# Side-chain swaps in a nanobody against cystatin-B

The surface of cystatin-B covered by this nanobody had two main parts. One was a helix face that mixed charged and nonpolar side chains, bordered by neighbouring strands. The other was a stretch of loop and short helix containing a proline, a cysteine and two glycines. All structures and outcomes below came from a structure prediction model, and real binding may differ.

Target sequence: MSMNMGWKEEEDASPDVQKFCNEVKASIEKKLGKKSIYNAINFRAVETKILYIAKVHVGNNECVHLKMSQSLPCYGGEVKLEQFQYPKSKEDDIEPF

Starting nanobody: EVQLVESGGGLVQPGGSLTLSCAASGSTEIFLLMAWYRQAPGKKRELVAGILLLGIKFYMDSVKGRFTISRDNAKNSVYLQMNSLRAEDTAVYYCAARKSFAGPGMDYWGQGTLVTVSS

Residues are numbered sequentially along each chain, not by an antibody scheme. Each step made one swap in the baseline, the best design up to that point, and was compared with it.

## Step 1: L53I

L53I, in CDR2, was superior by the score and became the baseline. Leucine and isoleucine both rested against D16, K19 and F20 of the target helix, so the contacts did not explain the gain. Branching closer to the backbone may have fitted this surface more snugly.

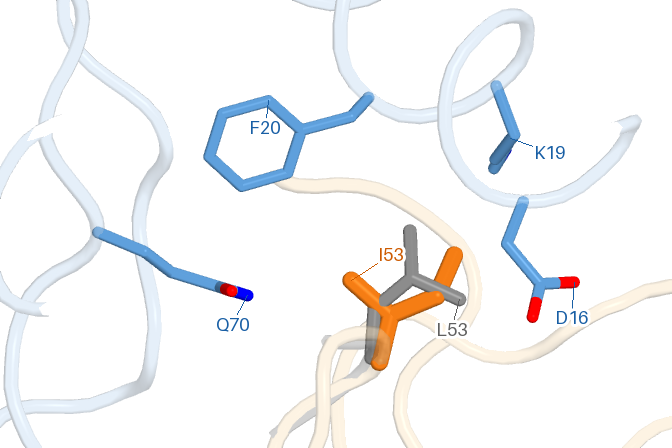
L53I beside target D16, K19, F20 and Q70, with the old side chain gray, the new one orange and target residues blue. Dashes in these pictures mark polar contacts in a single prediction; the discussion ignores those that don't recur across predictions.

## Step 2: S100R

The CDR3 swap S100R left the score about level and was not kept. Serine only grazed target E23, and arginine grazed K19 and E23 without forming a salt bridge.

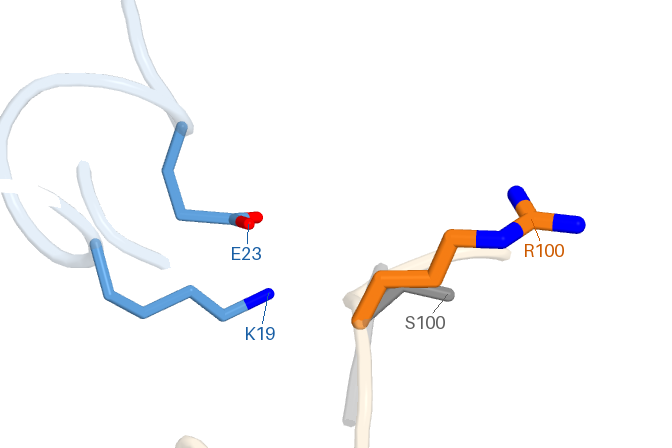
S100R with target K19 and E23.

## Step 3: L54Y

With L54Y, in CDR2, the design was far inferior to the baseline. Leucine had nestled against target D16, F20 and Y52, where helix met strand, whereas the variant could not be placed reliably on the target. The tyrosine ring was plausibly too large for that space.

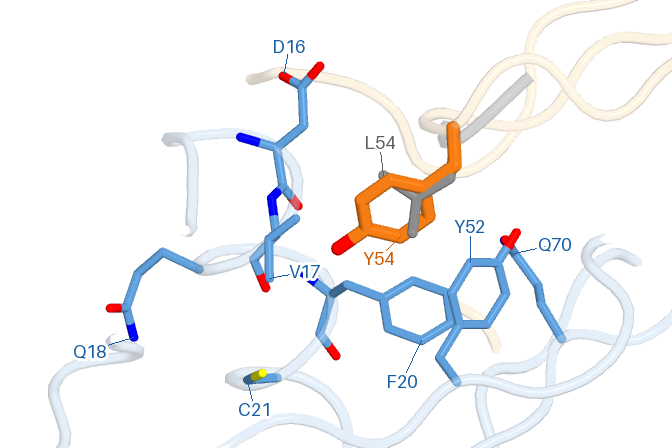
L54Y laid onto the baseline pose, near target D16, V17, F20 and Y52.

## Step 4: L54Q

L54Q was also far inferior by the score, and again no dependable binding arrangement emerged. Glutamine is closer to leucine in size but polar, so bulk alone seemed an insufficient explanation. Together, the two swaps suggested that the site around target F20 and Y52 preferred a medium-sized, nonpolar side chain.

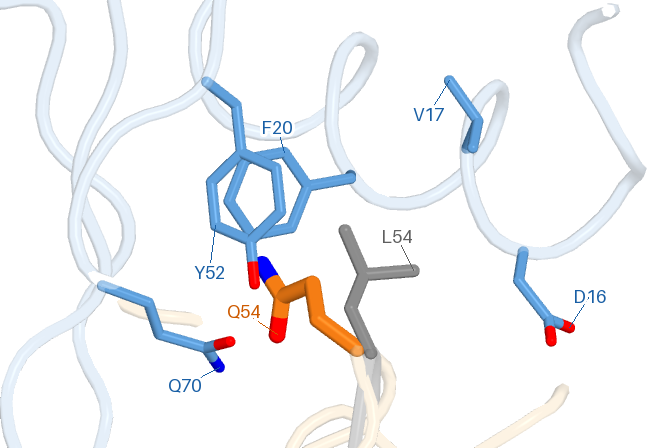
L54Q laid onto the baseline pose, near target D16, V17, F20 and Y52.

## Step 5: F101S

F101S, in CDR3, proved far superior and was carried forward. Phenylalanine had simply leaned on target E78. Serine kept that contact and added hydrogen bonds, reaching target E23 through both its side chain and its backbone, and also bonding to the backbone of target V79.

Elsewhere, binder R98 gained packing and a salt bridge with target E78, and binder L32 reached target V79. A small polar residue probably suited this acidic patch better than a ring did, and may have let the loop settle closer.

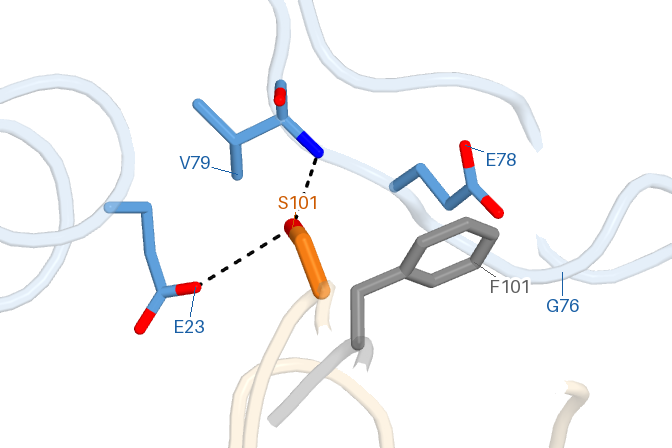
F101S with target E23, G76, E78 and V79.

## Step 6: L33Q

The score rated L33Q, in CDR1, inferior to the baseline. Leucine had lain across target P73 and G76. Glutamine stayed on P73 and hydrogen-bonded to its backbone but lost G76, while binder R98 stopped packing against target E78. The new bond apparently did not repay the lost packing.

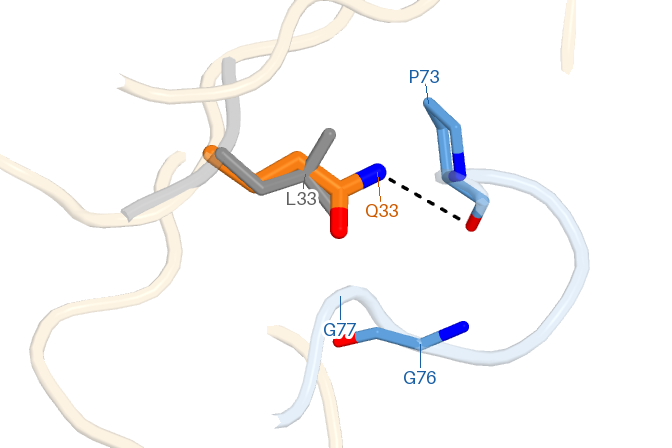
L33Q with target P73, G76 and G77.

## Step 7: F58E

F58E, in CDR2, gave a superior design, which became the baseline. Glutamate preserved the contacts that phenylalanine had made with target P73 and C74, and added a hydrogen bond to the C74 backbone. Binder I56 also gained contact with target I50, while binder E29 lost contact with target K19. Unlike L33Q, this swap added a bond while keeping the position's packing partners, which may account for the gain.

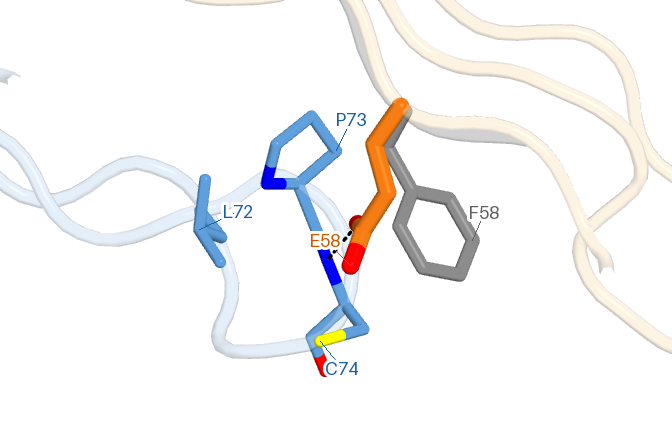
F58E with target L72, P73 and C74.

## Step 8: G50D

G50D, also in CDR2, was far inferior by the score. Glycine had only brushed target P73, and the aspartate variant had no trustworthy predicted placement. There may have been little room here for a side chain, particularly a charged one.

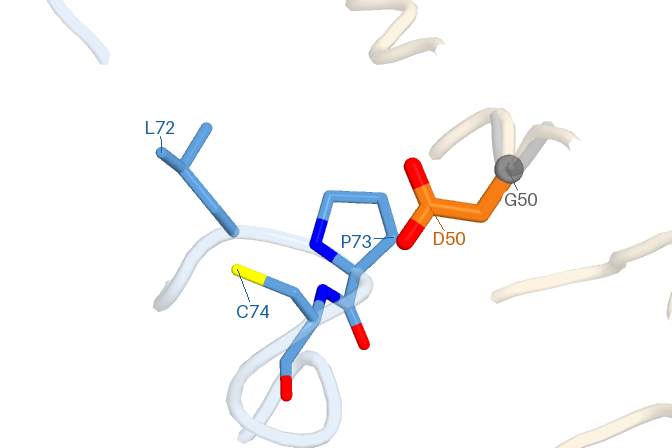
G50D laid onto the baseline pose, near target L72, P73 and C74.

## Step 9: L32Y

The CDR1 swap L32Y produced a far inferior design. Leucine had touched target K19, E23 and V79, with its backbone hydrogen-bonded to Q70. Tyrosine retained E23 and V79, lost K19, and bonded to Q70 through its side chain instead.

Binder L33 also lost target G76, and framework residue L47 lost target P73 and C74, although binder L52 and S101 gained packing. These scattered changes suggested that the larger ring shifted the nanobody on the target.

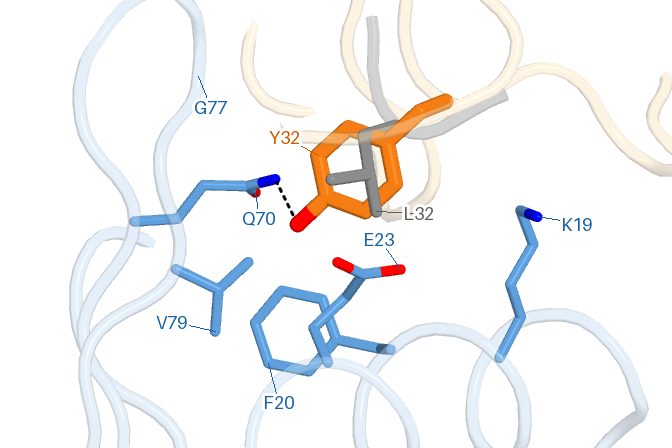
L32Y with target K19, E23, Q70 and V79.

## Step 10: R98Y

R98Y, in CDR3, came out far inferior to the baseline. Arginine had packed against target E78, formed a salt bridge with it, and hydrogen-bonded to the backbone of target G76. Tyrosine merely rested on G76, and binder S101 lost its backbone bond to target E23 and its bond to V79. The arginine thus appeared to support the surrounding polar network.

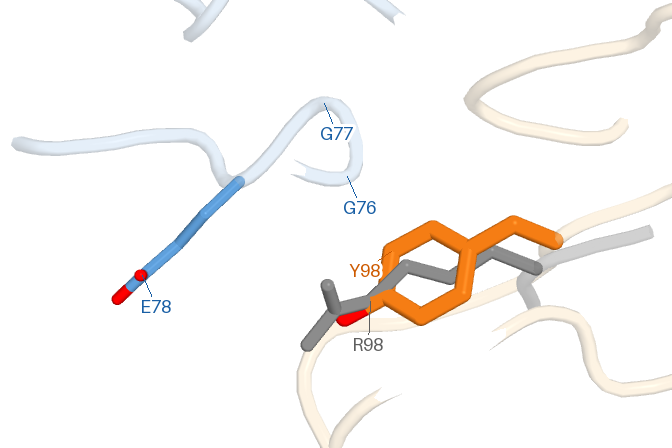
R98Y with target G76, G77 and E78.

## Step 11: R98H

R98H was inferior by the score, though less severely than R98Y. Histidine, shorter than arginine and mostly uncharged, made only glancing contact with target G76 and E78. Binder E29 also came near the like-charged target E23. Both replacements pointed to a need for arginine's reach and positive charge.

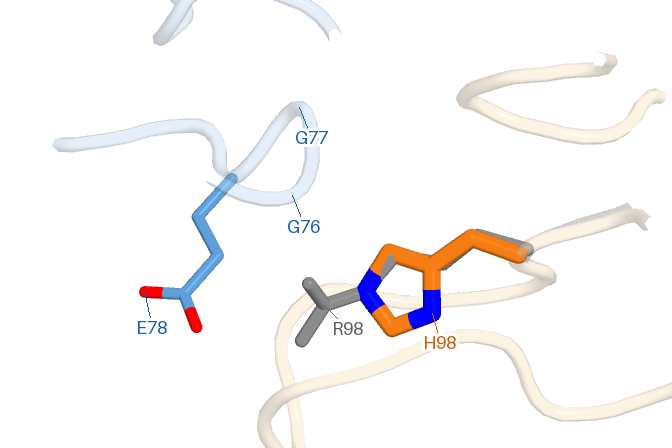
R98H with target G76, G77 and E78.

## Step 12: S100N

S100N scored on a par with the baseline, which stayed in place. Asparagine, like serine, skimmed target K19 and E23, and its amide found no hydrogen-bond partner on the target.

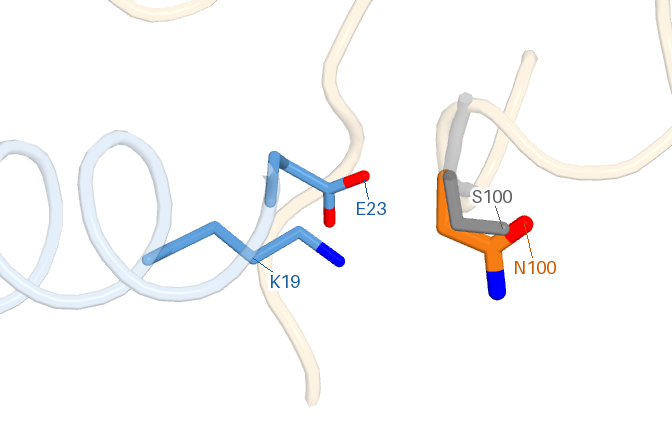
S100N with target K19 and E23.

## Step 13: K57P

The score was essentially unchanged by K57P, in CDR2, and lysine was retained. Neither residue made a consistent contact with the target, and the backbone seemed to tolerate proline's constraint.

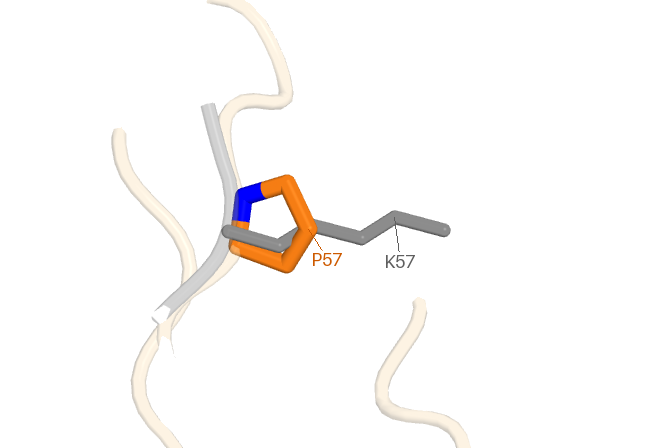
K57P, with no target residue close enough to be drawn.

## Step 14: I53F

I53F made the design far inferior. Phenylalanine kept isoleucine's contacts with target D16 and F20 but lost K19. In addition, binder I30 came away from target P15, and binder L54 from target D16. Leucine, isoleucine and phenylalanine are all hydrophobic, so shape probably separated them, with the ring disturbing its neighbours along the helix.

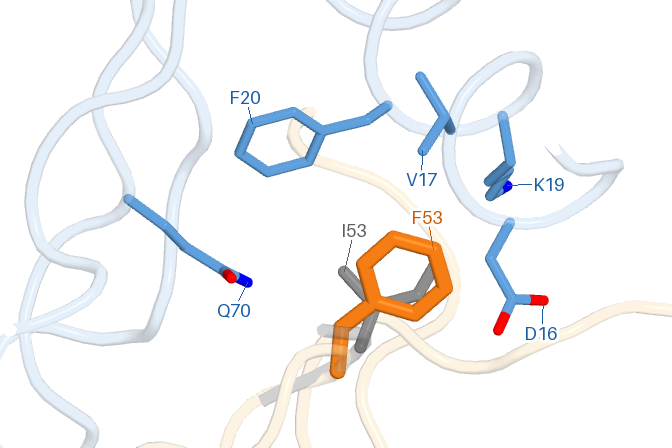
I53F with target D16, V17, K19 and F20.

## Step 15: S100Y

S100Y was comparable to the baseline and was not adopted. Even this large ring stayed at the fringe of target K19 and E23, as serine had. Binder S101 gained packing against E23 without evident benefit.

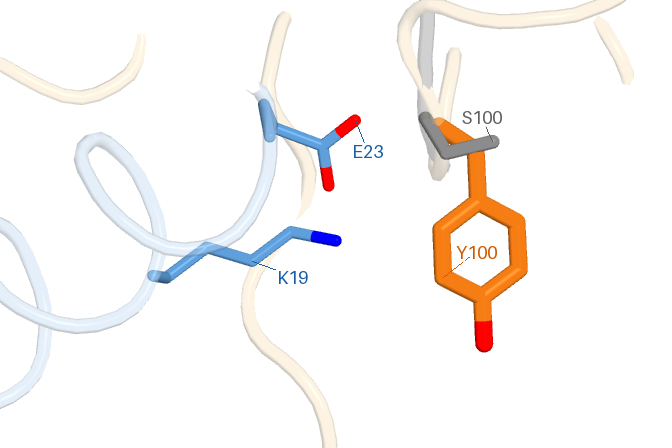
S100Y with target K19 and E23.

## Step 16: S100T

S100T likewise made no clear difference to the score, so serine remained. Threonine had the same faint contacts with target K19 and E23. Tolerance of charged, aromatic and small polar residues suggested that this side chain contributed little to the interface.

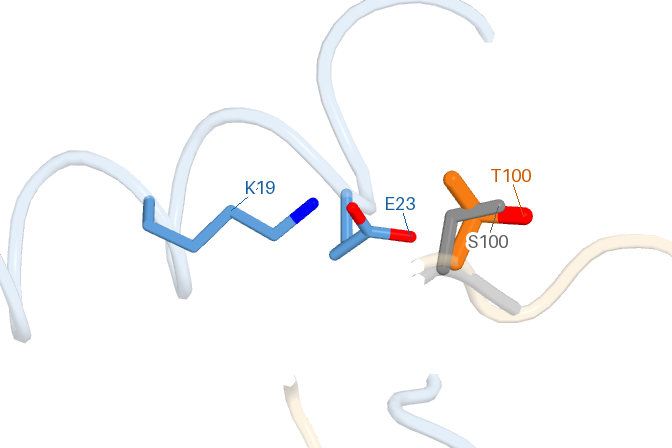
S100T with target K19 and E23.

## The design carrying L53I/F58E/F101S

The best design overall combined L53I/F58E/F101S. It was far superior to the start by the score, and its interface was predicted with confidence.

Final nanobody: EVQLVESGGGLVQPGGSLTLSCAASGSTEIFLLMAWYRQAPGKKRELVAGILILGIKEYMDSVKGRFTISRDNAKNSVYLQMNSLRAEDTAVYYCAARKSSAGPGMDYWGQGTLVTVSS

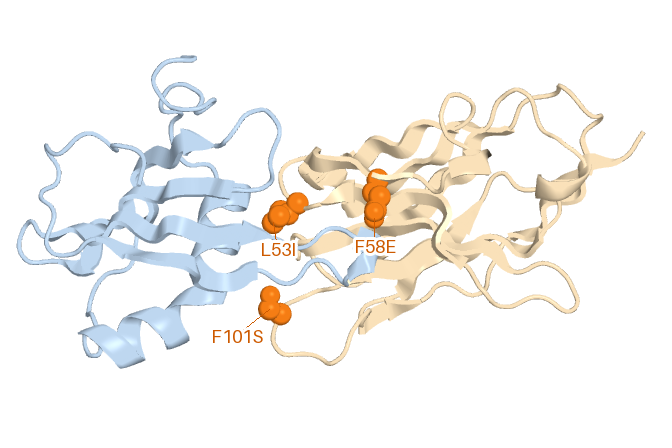
The final complex, with the target pale blue, the binder pale orange and the side chains of L53I/F58E/F101S as orange spheres.

## What the predictions favored

Against the target helix, the predictions favored medium-sized aliphatic side chains on the binder: L32 beside K19 and E23, I53 on D16, K19 and F20, and L54 against F20 and Y52. Around target P73 and C74, they favored leucine at binder position 33, glycine at 50, and a glutamate at 58 that combined packing with a hydrogen bond to the target backbone. Binder I30, L47, L52, I56, N73 and K99 also made contacts, but were never varied.

At the acidic target residues E23 and E78, the preference was for polar partners: a small hydrogen-bonding residue at binder position 101 and a long, positive one at 98. Positions 57 and 100 were indifferent to the swaps tried. For predicted binding, the choices to avoid were aromatic rings at binder positions 32, 53, 54, 98 and 101, glutamine in place of the leucines at 33 and 54, and aspartate at 50.